# Designing a minibinder for a putative pre-16S rRNA nuclease

The target is a putative pre-16S rRNA nuclease from an Actinomycetota bacterium.

Target sequence: MTTGLALVRKIALDIGSKRIGIAITDETNTLARPLTTIERSNVKTEAKMLTRIIKENEVDIIVAGMPVDLKGAKGVAAQNIEEYLEKLDKLTDTPIIRYDERFTTKIAEDFLRASGLKKGKRKKIIDEAAATIILQNYLEHAKKNQA

Starting binder: QREELIKKVVKSYKLDKEEEKEFKRLLKVVEKYLAEFEKEVKKDKKGEEKLEKFKKLAEQLIIVYLVISNRTKEEKITDKKVKKLSKFLKKFLQ

Structure prediction before any mutation:
């Protein structure tokens, strides 16, 4: 079989204060899906878990979502995430790309509430969707830049 | 288009009766929001952007809902299954 097939995958991280949502691409890097959620404890533990995921799925890039306000500015939350990512950069060999996101949870919450889903389930879906949306947007943006 | 999507999702994701009701309700809410955003498209170009952003959001939220709902089931969700779901959702959201 030709070695030209890219079997490497990408993952995205949505880094919260208590949890990290993780999404992964399919083999062709065309579609993102939710993978798992990690409970945060310390960066060394999370780096080990990420290293396992990277090895098992042959991941070549980590995409980390960076929160911005509606004007595109980065605030305190983005600074905290960047500090975490700097520590994580030292603990993994896989590049971590920062990707600015403007994900509005209000529409997602309204949509899921109108669907009759209970608060706990809505929150779980939103948490894991954030990483998936980041990754999907990254994939689509990357394709446009290759033209 | 809705009934075909429901049939395929129920079979492929082995939804029980409660999950099927839940999925149908999600689709009804999507249709309501699409109709509302389509009215805004007639008003101006910002409406077109809002509609497209909603379509992307709805697709991703439904995919996540189904993947999470299926995690405890015996059959694991594959990349192929999710890609097929995305294709059907894009068609439904058109």
């Amino acid at each position: 079989m030709t070695t030209g097939l890219a079997l490497v995958r990408k993952i995205a991280l949505d880094i919260g204060s208590k949890r990290i949502g993780i999404a992964i691409t399919d083999e062709t890097n065309t579609l993102a899906r939710p993978l798992t959620t990690i409970e945060r404890s310390n960066v060394k533990t999370e780096a080990k878990m990420l290293t396992r995921i990277i090895k098992e799925n042959e991941v070549d890039i980590i995409v980390a979502g960076m929160p911005v306000d509606l004007k595109g500015a980065k605030g305190v939350a983005a600074q905290n995430i960047e500090e975490y990512l700097e520590k994580l950069d030292k603990l993994t060999d896989t590049p971590i790309i920062r990707y600015d996101e403007r994900f509005t949870t209000k529409i997602a919450e309204d949509f899921l509430r109108a669907s009759g889903l209970k608060k706990g389930k809505r929150k779980k879906i939103i948490d894991e969707a954030a990483a998936t949306i980041i990754l999907q947007n990254y994939l689509e943006h990357a394709k446009k830049n290759q033209a | 288009q809705r009934e075909e999507l429901i049939k395929k999702v129920v079979k492929s994701y082995k939804l029980d009766k409660e999950e099927e009701k839940e999925f149908k309700r999600l689709l009804k809410v999507v249709e309501k929001y699409l109709a509302e955003f389509e009215k805004e498209v007639k008003k101006d170009k910002k409406g077109e952007e809002k509609l497209e952003k909603f379509k992307k959001l709805a697709e991703q939220l439904i995919i996540v809902y189904l993947v999470i709902s299926n995690r405890t089931k015996e059959e694991k969700i594959t990349d192929k299954k999710v890609k097929k779901l995305s294709k059907f959702l894009k068609k439904f959201l058109q």

All structures and binding effects here are computed predictions that only experiments could confirm.

## The helical core and its charged rim

What happens when the binder's tyrosine 65 goes to glutamate and arginine 71 to histidine? The variant is far inferior by the score to the parent sequence, the best design so far, which only an improvement replaces. No reliable bound arrangement emerges. Plausibly, glutamate cannot replace the ring's packing on target Lys121 and Ile125, nor histidine the salt bridge to target Glu128 and hydrogen bond to Leu35's backbone.

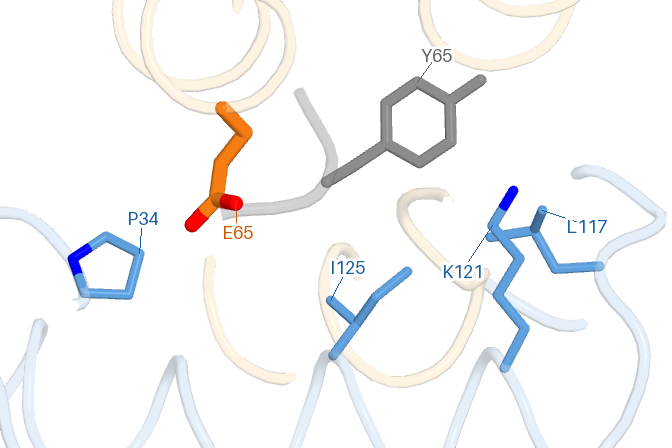
Tyrosine 65 (gray) to glutamate (orange), overlaid on the earlier pose, with target Pro34, Leu117, Lys121 and Ile125 in blue. The close-ups each come from a single predicted structure, whose polar contacts are dashed; the description keeps to bonds found in a majority of the models.

How do valine 29 to proline and leucine 57 to threonine fare? Predicted affinity is lower. Position 29, in helix 2, lets go of target Phe111, Ala114 and Ser115, and position 57, in helix 3, leaves target Ile107 and Ala108. Proline disrupts helices and threonine offers less nonpolar surface, so either could be responsible.

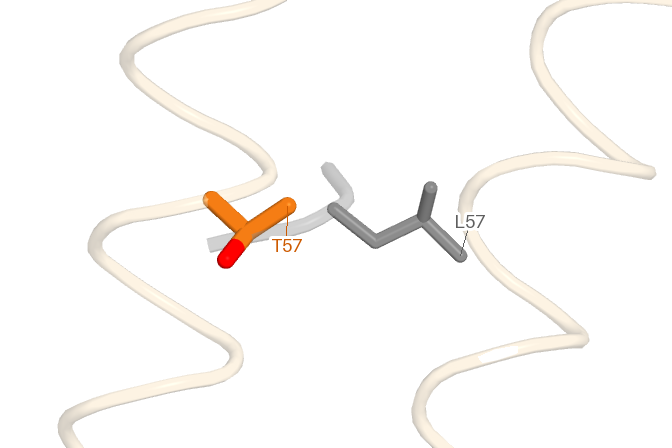
Leucine 57 to threonine, with the old binder overlaid on the new pose.

What about glutamine 60 to methionine with aspartate 79 to tyrosine? The pair is predicted to be harmless. Met60 keeps target Ile133 and trades Gln136 for Ile107. Tyr79, in helix 4, gives up the salt bridges to target Arg9 and Arg33, which may be dispensable or offset by new packing.

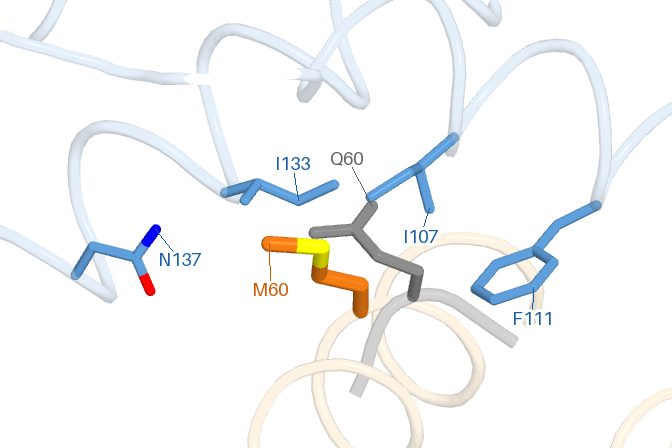
Glutamine 60 to methionine, overlaid on the new pose, near target Ile107, Phe111, Ile133 and Asn137.

Does leucine 57 to isoleucine with aspartate 79 to threonine change anything? Predicted affinity is about level. Ile57 loses target Ala108 but, unlike threonine, holds Ile107, suggesting that nonpolar bulk matters here. Position 79 again loses its salt bridges, while binder Lys11 gains one to target Glu27.

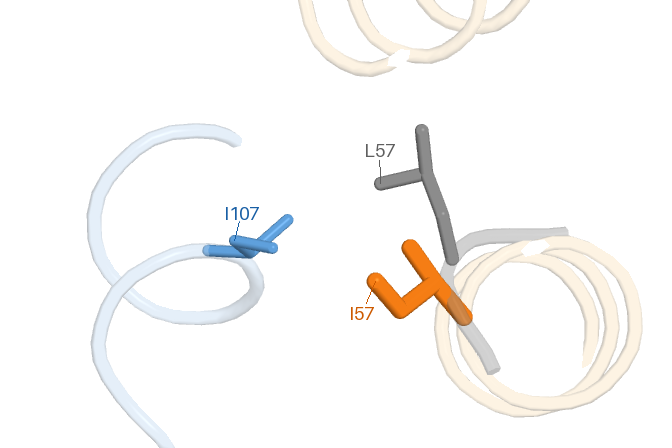
Leucine 57 to isoleucine, overlaid on the new pose, beside target Ile107.

What follows from leucine 26 to isoleucine and aspartate 79 to glutamate? The binder is predicted to bind more weakly. Leu26 rests on target Phe111 and Ser115, which Ile26, branched nearer the backbone, only grazes. Glu79 keeps target Arg9 but loses Arg33, an unlikely explanation alone, since earlier variants tolerate losing both.

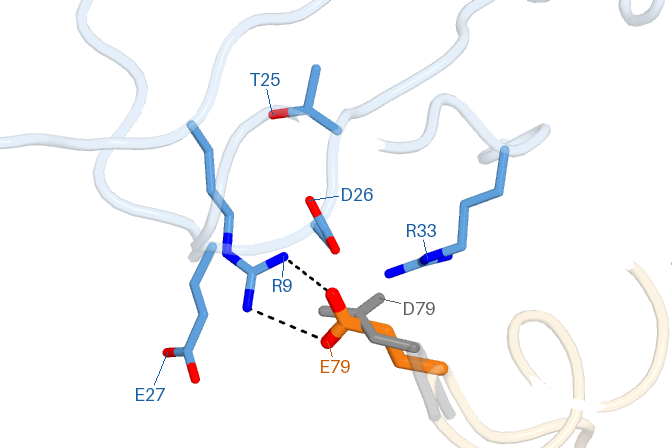
Aspartate 79 to glutamate, near target Arg9, Asp26, Glu27 and Arg33.

And if leucine 61 to isoleucine accompanies aspartate 79 to glutamate? This combination is predicted to be harmful. Ile61 retains target Phe111 but loses Ala108, and Glu79 has no lasting contact. Glutamate appears in both this setback and the previous one, so the isoleucines cannot be singled out.

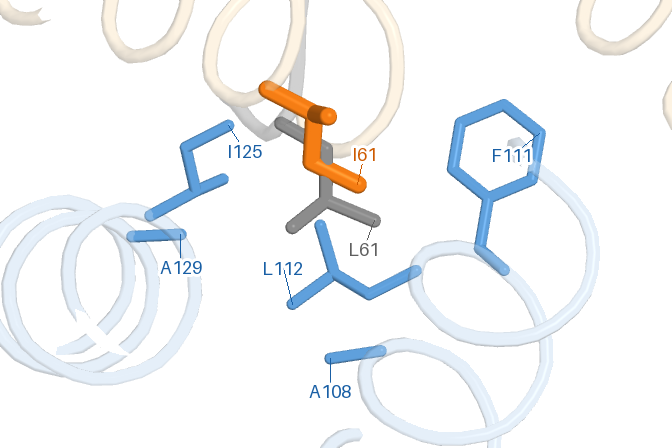
Leucine 61 to isoleucine, among target Ala108, Phe111, Leu112, Ile125 and Ala129.

How does the binder take glutamate 22 to lysine with leucine 61 to tryptophan? It roughly ties the parent sequence by the score. Lys22 loses packing on target Leu117 and the salt bridge to Lys121, as expected of a charge reversal. Trp61 holds Phe111 but not Ala108. New packing of binder Tyr13 on target Leu31 and Ala32 may compensate.

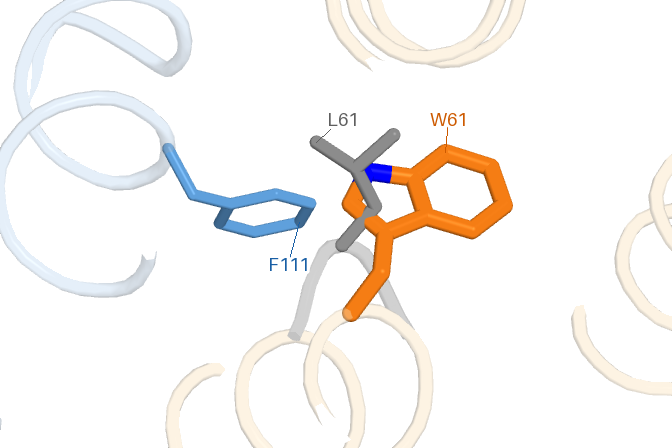
Leucine 61 to tryptophan, overlaid on the new pose, beside target Phe111.

## Helices 2 and 3 along the target's helical face

What comes of arginine 25 to lysine and leucine 26 to methionine? The variant is predicted to bind more tightly and becomes the parent sequence. Lys25 still lies against target Ser115, though without arginine's hydrogen bond to its backbone. Met26 keeps target Phe111 and Ser115 and reaches Leu117. Its flexible, unbranched chain may fit this surface better, but the trial does not separate the swaps.

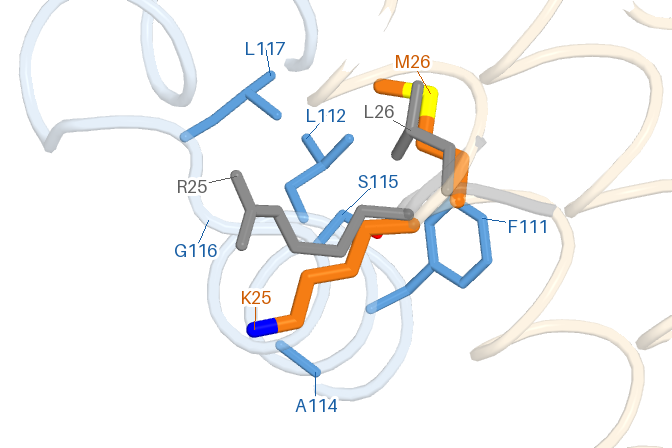
Leucine 26 to methionine and arginine 25 to lysine, near target Phe111, Ser115 and Leu117.

What is the effect of valine 64 to threonine with isoleucine 68 to glutamine? Predicted affinity is higher, and both swaps join the parent sequence. Thr64 keeps target Pro34, Ile125 and Glu128 while releasing Ala129 and Thr132. Gln68 preserves isoleucine's packing on target Lys124, Ile125 and Glu128, and adds hydrogen bonds to Glu128 and the Lys124 backbone. Polar groups probably suit this charged neighborhood better than hydrocarbon alone. Binder Leu61 also gains target Leu112, and Ile63 gains Pro34.

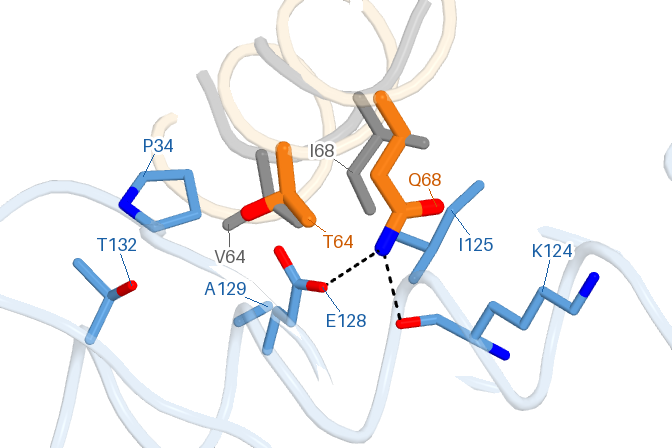
Valine 64 to threonine and isoleucine 68 to glutamine, near target Pro34, Lys124, Ile125 and Glu128.

Where do valine 30 to alanine and tyrosine 65 to phenylalanine lead? Together they are predicted to be harmless, with no gain that would earn them a place. Ala30 still meets target Phe111, and Phe65 matches tyrosine's packing on target Leu117, Lys121 and Ile125. The ring appears to matter more than its hydroxyl.

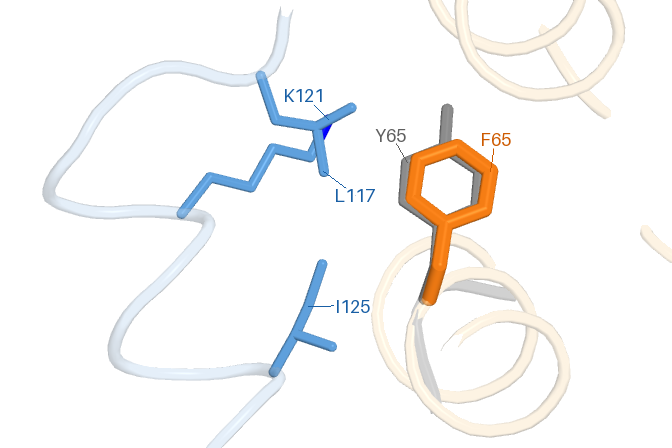
Tyrosine 65 to phenylalanine, beside target Leu117, Lys121 and Ile125.

How about valine 29 to tryptophan with leucine 61 to phenylalanine? The binder is predicted to bind much more weakly. Trp29 keeps valine's partners, target Phe111 and Ala114, and Phe61 extends leucine's reach to target Phe103, Ile125, Ile126 and Ala129. Yet binder Phe54 loses Phe111 and Leu57 loses Ala108. The added rings may crowd their neighbors, although the earlier tolerance of Trp61 argues against blaming size at 61 alone.

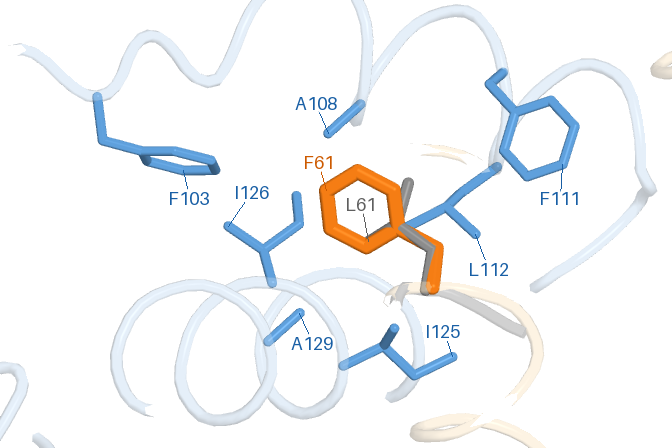
Leucine 61 to phenylalanine, among target Phe103, Ala108, Phe111, Leu112, Ile125, Ile126 and Ala129.

## The interface edge and outer positions

What do glutamine 60 to phenylalanine and threonine 72 to aspartate do? Predicted affinity hardly moves. Phe60 adds target Leu31 and Gln136 to glutamine's Thr132 and Ile133, while Asp72, in a previously uninvolved loop position, just brushes target Lys124. Binder Leu61 loses target Leu112, perhaps cancelling the extra packing.

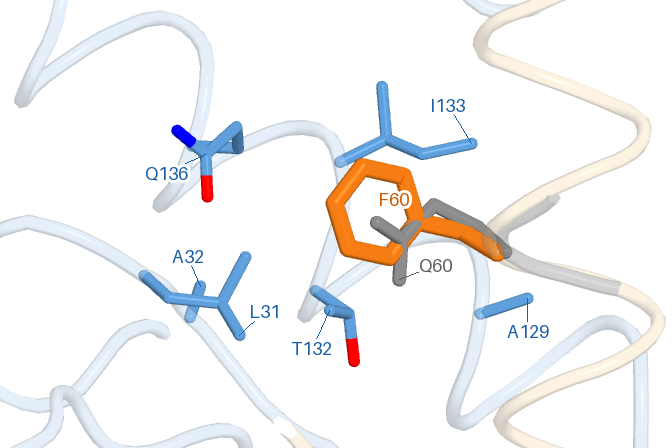
Glutamine 60 to phenylalanine, near target Leu31, Thr132, Ile133 and Gln136.

Is it different when glutamine 60 to phenylalanine comes with lysine 83 to arginine? This pair too is predicted to be neutral. Phe60 packs as before. Arg83 preserves lysine's salt bridge to target Asp26 and adds another to Glu27, but exposed ion pairs often gain little over contact with water.

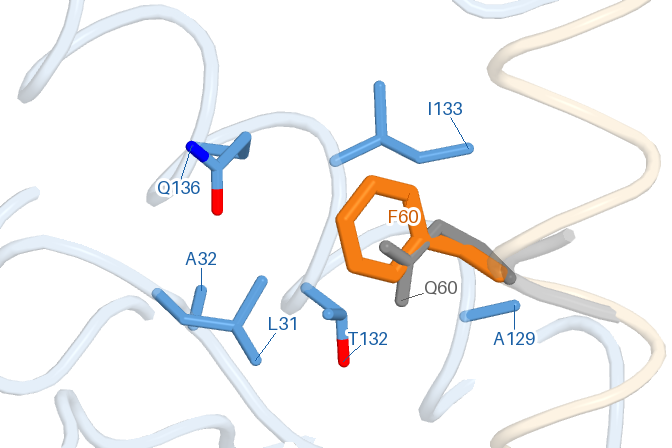
Glutamine 60 to phenylalanine, with target Leu31, Ala32, Ala129, Thr132, Ile133 and Gln136.

What of glutamine 1 to glycine with threonine 72 to aspartate? The variant is level with the parent sequence by the score. Neither loop position engages the target consistently, before or after, which probably explains the indifference.

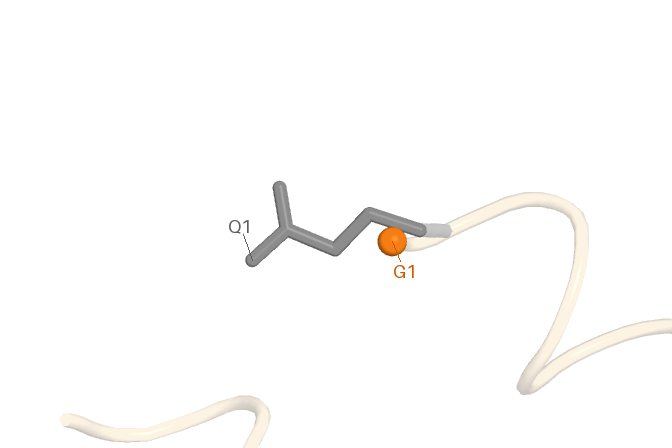
Glutamine 1 to glycine, with no target residue close enough to draw.

Do valine 9 to isoleucine and alanine 35 to lysine matter? Both together are predicted to be harmless. These positions, in helices 1 and 2, have no persistent target partner with either side chain, so they seem to offer little leverage.

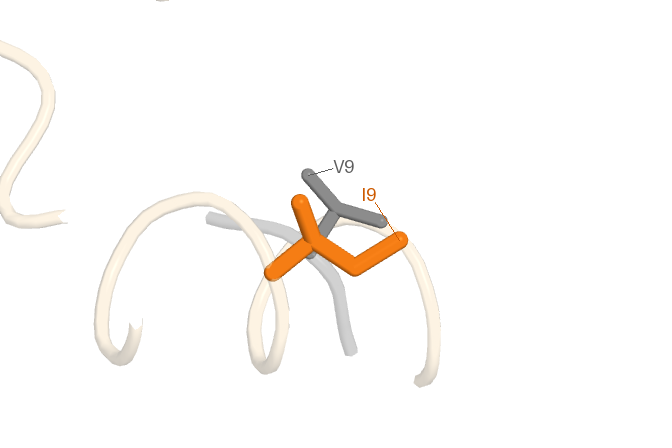
Valine 9 to isoleucine, with no target residue in drawing range.

## Helix 3 and the helix 4 region

What results from threonine 64 to tryptophan and lysine 83 to arginine? Predicted affinity is far lower. Trp64 keeps threonine's partners, adds target Ala129 and hydrogen-bonds to Glu128. However, binder Gln60, Leu61 and Ile63 lose target Thr132, Leu112 and Pro34, respectively, and position 83 detaches from Asp26 and Leu31. Since Arg83 is tolerated alongside Phe60, the likelier cause is tryptophan wedging helix 3 out of place.

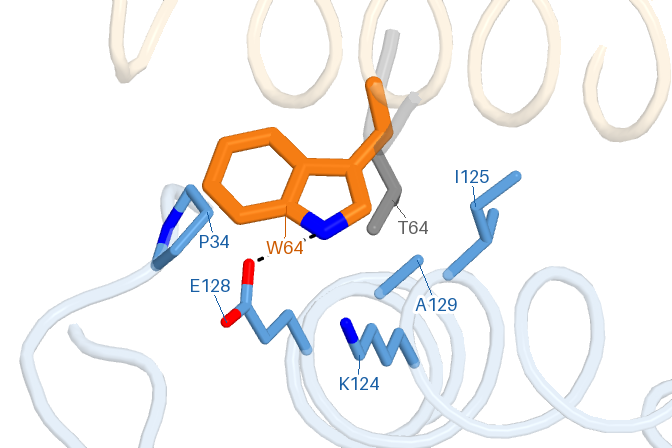
Threonine 64 to tryptophan, among target Pro34, Lys124, Ile125, Glu128 and Ala129.

How do alanine 58 to leucine and threonine 78 to serine perform? Predicted affinity is essentially unchanged. Neither original residue engages the target; Leu58 now reaches target Phe111 and Ser78 skims Arg33. Binder Phe54 shifts from Phe111 to Ile107, and Leu57 loses Ala108, so packing seems redistributed more than improved.

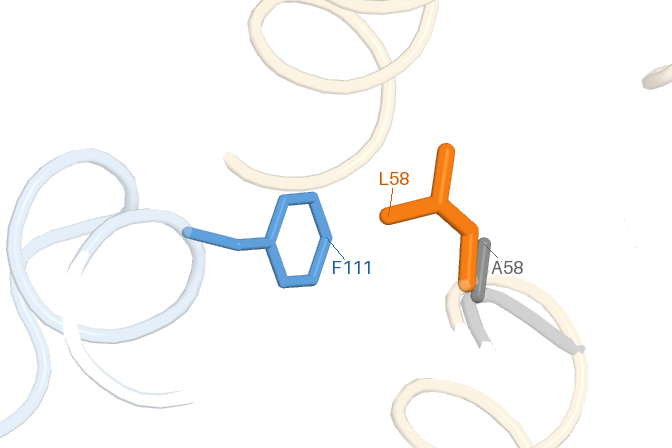
Alanine 58 to leucine, beside target Phe111.

## What this target wants from a binder

The best design carries arginine 25 to lysine, leucine 26 to methionine, valine 64 to threonine and isoleucine 68 to glutamine. It is far superior to the start by the score, and its interface is confidently modelled.

Final binder: QREELIKKVVKSYKLDKEEEKEFKKMLKVVEKYLAEFEKEVKKDKKGEEKLEKFKKLAEQLIITYLVQSNRTKEEKITDKKVKKLSKFLKKFLQ

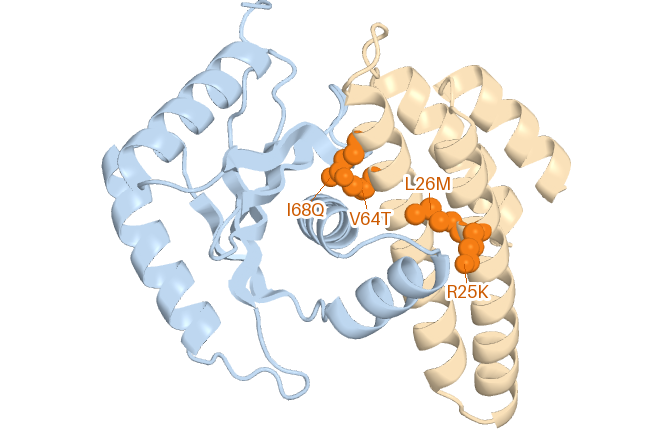
The final complex, with the target pale blue, the binder pale orange and the changed side chains as orange spheres.

The predictions favor a nonpolar cluster around target Phe111, supplied by binder Met26, Val29, Val30, Phe54 and Leu61, with leucine or isoleucine at 57 against target Ile107. They favor an aromatic ring at 65 over target Ile125. Around target Glu128, they favor a small side chain at 64, a hydrogen-bonding glutamine at 68 and the salt-bridging Arg71. Binder position 60 and the charges at 22 and 79 appear more forgiving, though both variants with Glu79 fare worse.

Because the swaps come in pairs, individual blame remains an inference. The predictions argue against proline or tryptophan at 29, tryptophan at 64, and replacing Tyr65 and Arg71 together with glutamate and histidine. Above all, they favor side chains that fit without displacing their neighbors' contacts.